# Reshaping a nanobody against a Bacillaceae DUF1878 protein

The target is a DUF1878 domain-containing protein from Bacillaceae, possibly just one domain of it: MMDELLKRIERLEYYQQLLLEIVNTNDYPFTKLIIQKKLGPEEVLEFQHLCEYMNNKLQEQKAEGLLYFYPLLKEFSDKLNRKLEVKETVESCLQQYLYVELMTEFKKCLLG

The starting binder is a 126-residue nanobody (VHH): QVQLVESGGGLVQAGGSLRLSCAASGNISSIYAMGWYRQTPGSQRELVATILMRRYGDAGNTNYVDSVKGRFTISGDNAKNTVYLQMSSLKPEDTAVYYCNLYDLSRIFRPDGRYWGQGTQVTVSS

Modelled complex:
Amino acid sequence: MMDELLKRIERLEYYQQLLLEIVNTNDYPFTKLIIQKKLGPEEVLEFQHLCEYMNNKLQEQKAEGLLYFYPLLKEFSDKLNRKLEVKETVESCLQQYLYVELMTEFKKCLLG
Amino acid sequence: QVQLVESGGGLVQAGGSLRLSCAASGNISSIYAMGWYRQTPGSQRELVATILMRRYGDAGNTNYVDSVKGRFTISGDNAKNTVYLQMSSLKPEDTAVYYCNLYDLSRIFRPDGRYWGQGTQVTVSS
Repeated sequence: MMDELLKRIERLEYYQQLLLEIVNTNDYPFTKLIIQKKLGPEEVLEFQHLCEYMNNKLQEQKAEGLLYFYPLLKEFSDKLNRKLEVKETVESCLQQYLYVELMTEFKKCLLG
Repeated sequence: QVQLVESGGGLVQAGGSLRLSCAASGNISSIYAMGWYRQTPGSQRELVATILMRRYGDAGNTNYVDSVKGRFTISGDNAKNTVYLQMSSLKPEDTAVYYCNLYDLSRIFRPDGRYWGQGTQVTVSS
């Protein structure tokens, strides 16, 4: 039973690698990153919640007249899953049109 | 299609308790999140609590907004595709419309992967 389960996992991981070689990842760079960094569904859900939270804070700070969001980027970096790198995450989200306003502001902070 | 049936809510005095429930039916994937968001007029909808629901095993992996930790408890019944929010030590600040949410994790970045209930008013008087 344990040996059969491990063999199934090995086969599935092999298929994953083969599938990554044949898909066009230019359209889905963040989804590819999830797969490559081996984030599970719970970790992806946590990321989605983090982005919602950060976007709500961004809207609040913009409404207060703030123009620079370095502290927000720092909070995002501190809370981001350790499997993910901040710059790569921001770029891949933008390329996949995810959280565009938020990631645009983060990109500005990273460039400056 | 997924349908969400909400129940619970109402008026309660500060310090009191309420229990919300939300049952999902329809084409539900093997792994999905359910929970509640809340919204007051003029504000953004914010997460309250979520729980990971799965075909195999018990519901788990809960997440709470900081302002409700220790006061609210989310739980799930995988067999009924139903989640419950036990709200205790209620404060006037908890007054809001509470929306049940289901998020299909096979479609987590897609608009058609998210479903909302009609909302239920929770009012906490001082």

The site is mostly helical. It runs from the target's Pro41 and Glu42, past Val44, Leu45, Gln48 and His49, to Glu52 and Asn56, beside a hydrophobic patch formed by Phe30, Ile34 and the loop residues Leu98 and Tyr99. Numbering is sequential along each chain, not by an antibody scheme.

All structures and binding changes here are computed from predicted interfaces, and none is measured. Each design makes replacements in the template, meaning the best binder so far, and is compared with it.

## Design 1: p.Thr50Ile + p.Tyr103Arg + p.Ile108Asp

Thr50, in the binder's CDR2, rests against target His49, while Tyr103 and Ile108 in CDR3 meet target Gln48 and Val44, respectively. The predicted effect is strongly negative, and no reliable binding mode emerges. Putting a carboxylate beside a valine may be costly, but the three replacements cannot be separated.

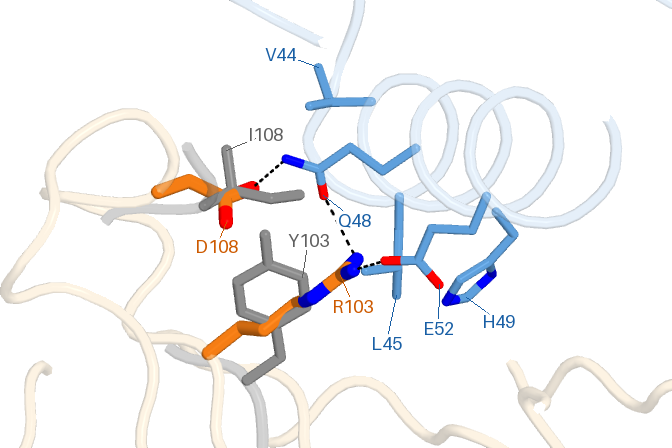
p.Tyr103Arg and p.Ile108Asp with target Val44, Gln48 and Glu52, showing old side chains in gray, new ones in orange and the target in blue. In every panel, a dashed line is a polar contact in that particular model; the text counts only contacts that most of the models share.

## Design 2: p.Tyr103Asn + p.Leu105Tyr + p.Phe109Trp

In CDR3, Tyr103 lies against target Gln48, Leu105 grazes target Pro41 and Leu45, and Phe109 covers the hydrophobic patch and target Val44. The combination is predicted to be deleterious.

Asn103 hardly reaches Gln48, but Tyr105 hydrogen-bonds to it and meets Pro41 and Val44. Trp109 adds target Phe47 and Gln48. Meanwhile, binder Ala33 loses target Leu45, so the larger rings may gain contacts at the expense of fit elsewhere.

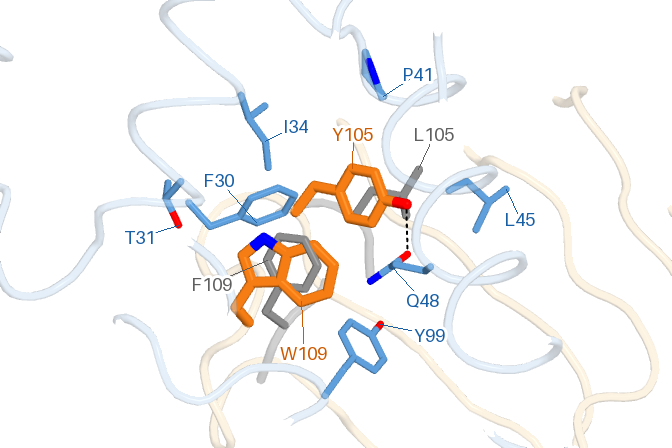
p.Phe109Trp and p.Leu105Tyr with target Phe30, Ile34, Pro41 and Gln48.

## Design 3: p.Ile31Leu + p.Thr50Arg + p.Phe109Pro

The binder's Ile31, in CDR1, touches target Pro41, Thr50 touches target His49, and Phe109 occupies the hydrophobic patch. The result is a predicted loss.

Leu31 keeps Pro41, and Arg50 forms a salt bridge with target Glu46 and a hydrogen bond to the Leu45 backbone. However, Pro109 gives up Val44 and Tyr99, and binder Asn63 loses its hydrogen bond to His49. The new polar contacts may not repay those losses.

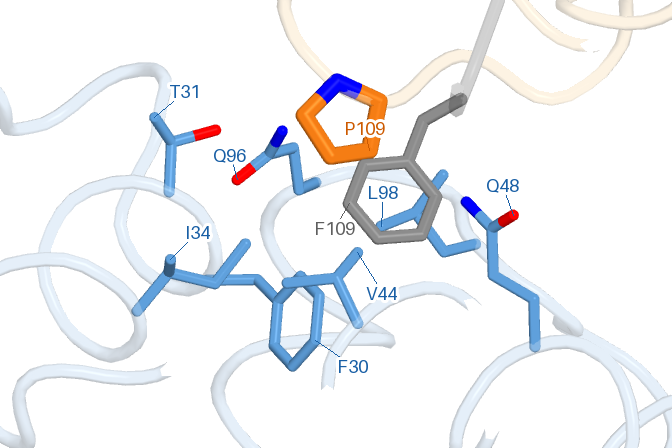
p.Phe109Pro with target Phe30, Ile34, Val44 and Leu98.

## Design 4: p.Leu105Met

The binder's Leu105 makes only glancing contact with target Pro41 and Leu45. Methionine is predicted to be beneficial, and this design becomes the template.

Met105 settles against both residues and against Val44 too. Its longer, unbranched side chain probably follows a nonpolar surface that the forked leucine cannot quite reach.

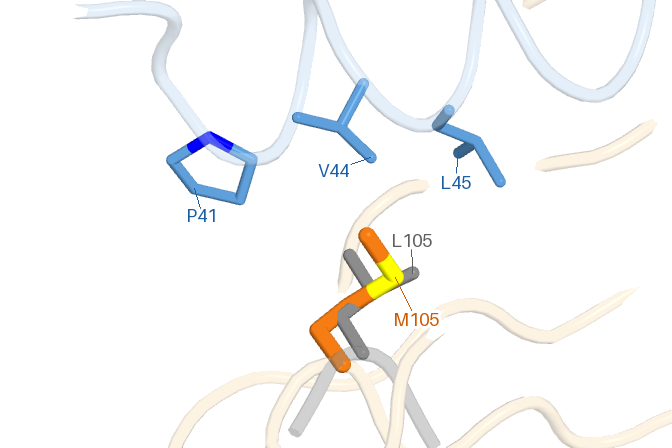
p.Leu105Met with target Pro41, Val44 and Leu45.

## Design 5: p.Tyr103Asn + p.Phe109Ile + p.Arg114Val

Binder Tyr103 contacts target Gln48, Phe109 now sits on target Phe30, Ile34, Val44 and Leu98, and Arg114 forms a salt bridge with target Glu52. This design is inferior by the score.

Asn103 hydrogen-bonds to Gln48, but Ile109 shifts to target Tyr28, Thr31 and Gln96, and Val114 finds no lasting partner. Leaving the patch and losing the charge pair could both contribute.

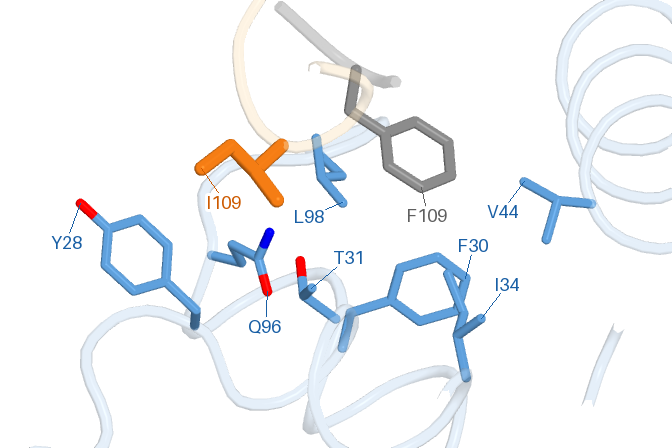
p.Phe109Ile with target Tyr28, Phe30, Thr31, Ile34 and Gln96.

## Design 6: p.Arg54Tyr

Arg54, in the binder's CDR2, only brushes target Glu42. The replacement is predicted to be neutral, so the template stays. Tyr54 skims Pro41 and Glu42, which suggests that neither side chain contributes much in this setting.

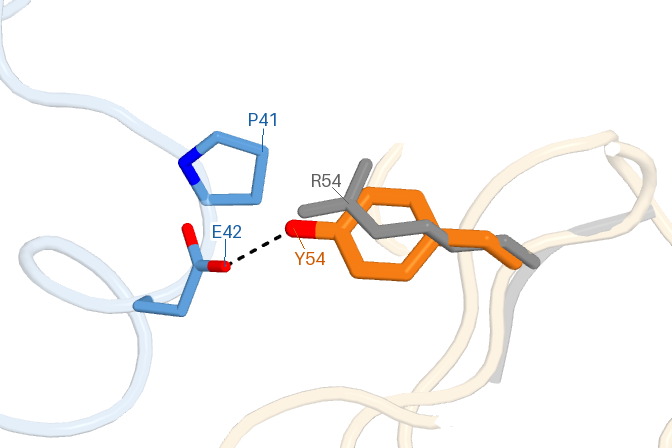
p.Arg54Tyr with target Pro41 and Glu42.

## Design 7: p.Thr50Ser + p.Leu52His + p.Tyr103Gln

The binder's Thr50, Leu52 and Tyr103 lie against target His49, Glu42 and Gln48, in that order. Here the predicted loss is large, and the nanobody cannot be placed with confidence. All three replacements remove nonpolar surface, a possible cause that no contacts are available to confirm.

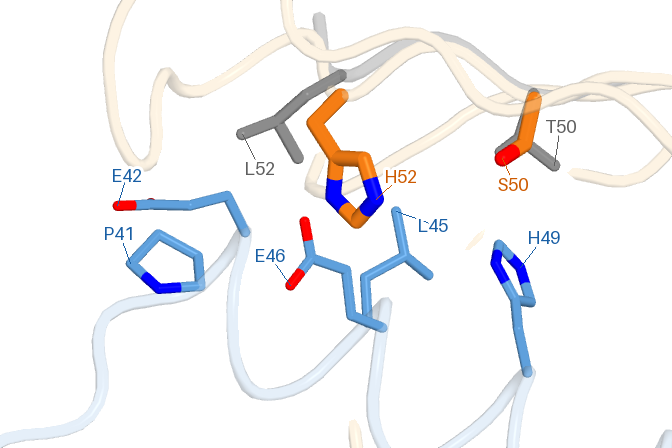
p.Leu52His and p.Thr50Ser, laid onto the earlier design's pose, with target Glu42, Leu45 and His49.

## Design 8: p.Ala33Tyr + p.Thr50Lys + p.Tyr103Trp

Binder Ala33, in CDR1, sits against target Leu45, with Thr50 on target His49 and Tyr103 on target Gln48. The design is far inferior by the score and has no dependable pose. Every side chain grows, so crowding against the helix is plausible.

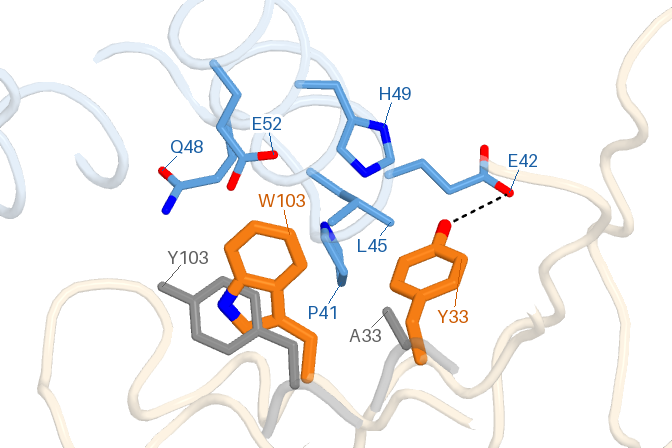
p.Ala33Tyr and p.Tyr103Trp with target Leu45, Gln48 and His49.

## Design 9: p.Thr50Ser + p.Leu52Ser + p.Phe109Leu

Binder Thr50 meets target His49, Leu52 meets target Glu42, and Phe109 fills the hydrophobic patch. The predicted effect is negative.

Ser52 gains a hydrogen bond to Glu42, but Ser50 only grazes Leu45 and His49. Leu109 trades target Ile34 for Gln48, and binder Met105 loses target Val44. Thinner packing probably outweighs the added bond.

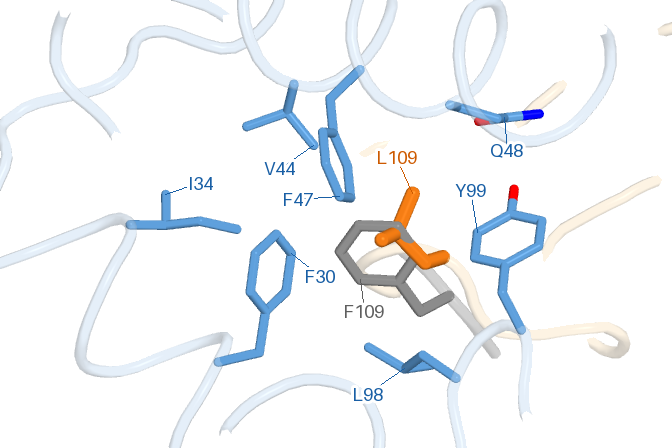
p.Phe109Leu with target Phe30, Ile34, Val44, Gln48 and Leu98.

## Design 10: p.Leu52Asn

The binder's Leu52 rests on target Glu42. Asparagine is predicted to be strongly deleterious.

Asn52 still contacts Glu42, while binder Gln44 loses its hydrogen bond to the backbone of target Asn56. Leucine may supply useful nonpolar bulk, but the contacts do not explain so large a drop, especially as the design with Ser52 fares less badly.

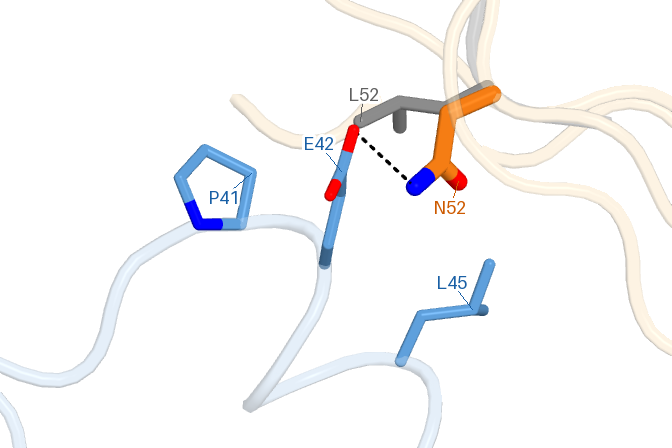
p.Leu52Asn with target Pro41, Glu42 and Leu45.

## Design 11: p.Met53Trp

Met53, in the binder's CDR2, has no consistent contact with the target. The score is essentially unchanged, and the template is kept.

Trp53 finds no partner either. The hydrogen bond from binder Gln44 to target Asn56 disappears again, so its loss is unlikely to explain design 10.

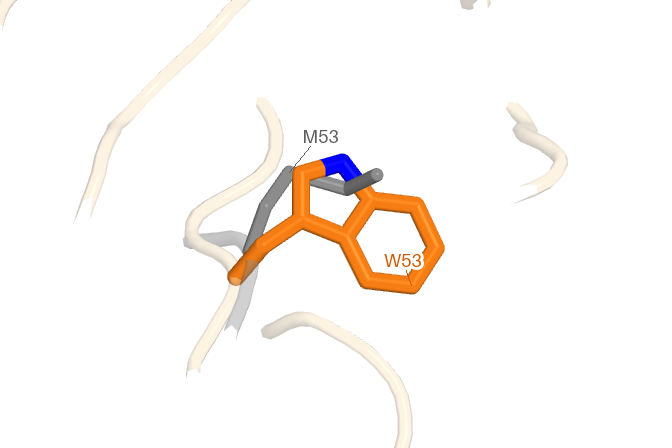
p.Met53Trp, with no target residue near enough to be drawn.

## Design 12: p.Tyr103Arg + p.Met105Leu + p.Arg114Lys

Binder Tyr103 touches target Gln48, Met105 covers target Pro41, Val44 and Leu45, and Arg114 pairs with target Glu52. Together, the replacements give a predicted loss.

Arg103 takes over the salt bridge, while Lys114 scarcely reaches Glu52. Leu105 merely brushes Pro41 and Gln48, and binder Phe109 loses Val44. Undoing the methionine gain from design 4 probably accounts for part of the decline.

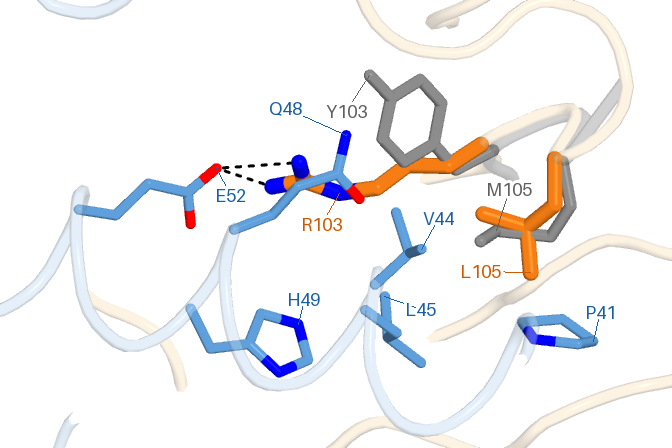
p.Tyr103Arg and p.Met105Leu with target Pro41, Val44, Leu45, Gln48 and Glu52.

## Design 13: p.Met53Trp + p.Arg54Tyr + p.Tyr103Val

Binder Met53 has no stable partner, Arg54 skims target Glu42, and Tyr103 leans on target Gln48. The predicted effect is positive, and all three replacements enter the template.

Tyr54 now lies against Pro41 and Glu42 and hydrogen-bonds to Glu42. Trp53 still makes no steady contact, and Val103 only grazes Gln48, which binder Ile108 now reaches. At target Asn56, a backbone hydrogen bond from binder Arg45 replaces the bond from binder Gln44.

Trp53 and Tyr54 are each neutral alone, so the smaller residue at 103 may let the nanobody seat differently. Valine is never tried alone, however, and the credit belongs to the combination.

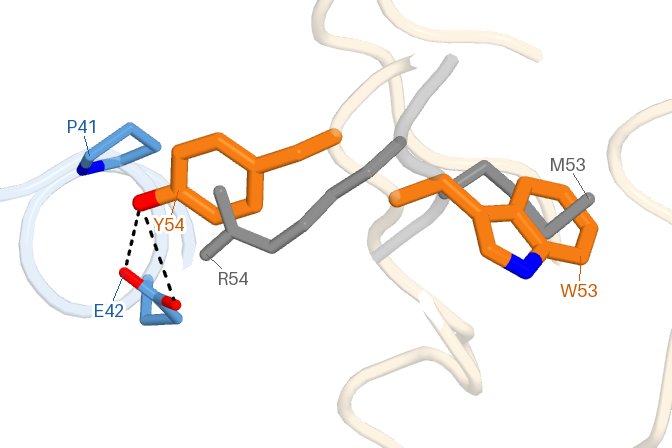
p.Arg54Tyr and p.Met53Trp with target Pro41 and Glu42.

## Design 14: p.Tyr54Phe

The binder's Tyr54 contacts target Pro41 and Glu42, donating a hydrogen bond to the latter. Removing its hydroxyl brings a large predicted loss and leaves the pose uncertain. That bond probably matters in this template, although the earlier ones manage without it.

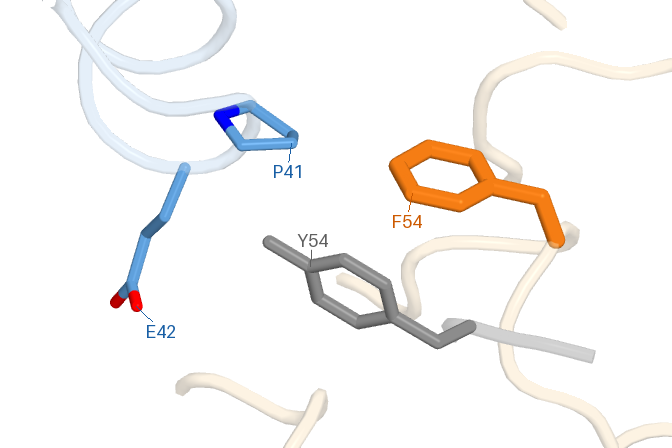
p.Tyr54Phe with target Pro41 and Glu42.

## Design 15: p.Val103Thr

Binder Val103 has only a light contact with target Gln48. Threonine is predicted to be neutral, and valine stays. Thr103 touches Gln48 just as lightly, suggesting that a small branched residue fits here whether or not it is polar.

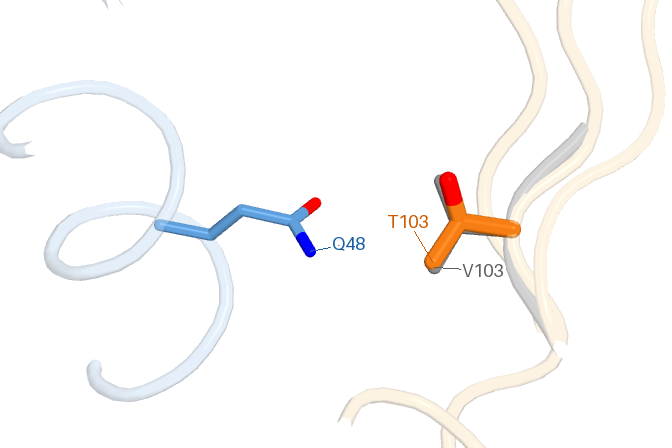
p.Val103Thr with target Gln48.

## Design 16: p.Arg114Gly

The binder's Arg114 holds the salt bridge to target Glu52. With glycine, the predicted effect is sharply negative and no convincing complex forms.

Losing the charge pair is a likely factor. Designs with valine or lysine here decline less and keep a pose, though on a different template, so glycine may also loosen CDR3.

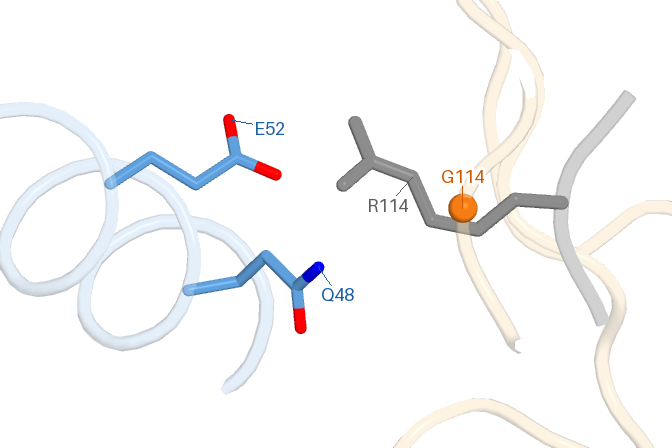
p.Arg114Gly with target Gln48 and Glu52.

## Design 17: p.Ala33Trp + p.Leu52His + p.Phe109Trp

Binder Ala33 touches target Leu45, Leu52 now spans target Pro41, Glu42 and Leu45, and Phe109 sits in the hydrophobic patch. The set is predicted to be highly deleterious, with no trustworthy pose, and the template stands. Tryptophan may be too large for the alanine's space, but His52 and Trp109 also appear in other losing designs.

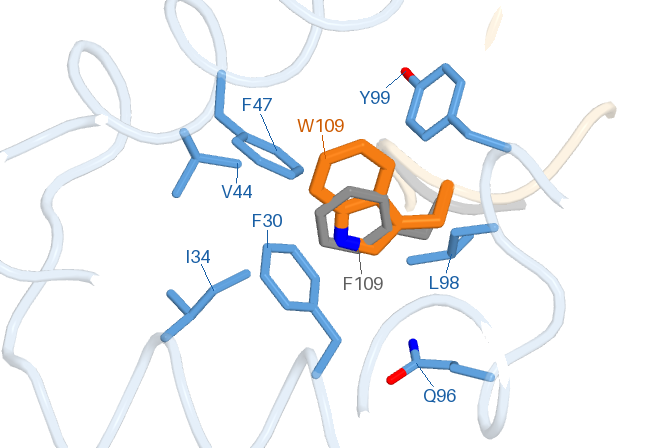
p.Phe109Trp with target Phe30, Ile34, Val44 and Leu98.

## The final design

Design 13 is the best overall, carrying p.Met53Trp + p.Arg54Tyr + p.Tyr103Val + p.Leu105Met. It is far superior to the start by the score, and its predicted interface is moderately confident.

Its sequence is: QVQLVESGGGLVQAGGSLRLSCAASGNISSIYAMGWYRQTPGSQRELVATILWYRYGDAGNTNYVDSVKGRFTISGDNAKNTVYLQMSSLKPEDTAVYYCNLVDMSRIFRPDGRYWGQGTQVTVSS

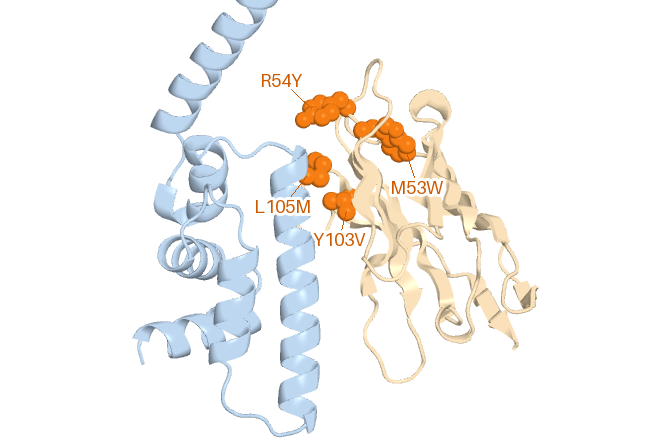
The final complex, with the target in pale blue, the binder in pale orange and side chains that differ from the start as orange spheres.

## What this target wants from a binder

The predictions favor close nonpolar packing around target Pro41, Val44 and Leu45, with methionine at binder position 105 and leucine at 52. On either side, they favor polar anchors: binder Tyr54 hydrogen-bonded to target Glu42, and binder Arg114 paired with target Glu52. Single replacements support all four choices. The binder's framework also takes part, with Tyr37 bonding to target Glu52 and the Arg45 backbone to target Asn56, though neither is varied.

Evidence from combined replacements is weaker, but it favors keeping binder Phe109 on target Phe30, Ile34, Val44 and Leu98, along with binder Ile108 and the compact Ala33 and Thr50. In the final setting, binder position 103 accepts valine or threonine, while 53 makes no steady contact.

The predictions argue against polar residues at binder position 52, removing the Tyr54 hydroxyl, glycine at 114 and, more tentatively, large rings at 33. New salt bridges and hydrogen bonds are no guarantee of a predicted gain, since several appear in designs that lose packing elsewhere and fall behind the template.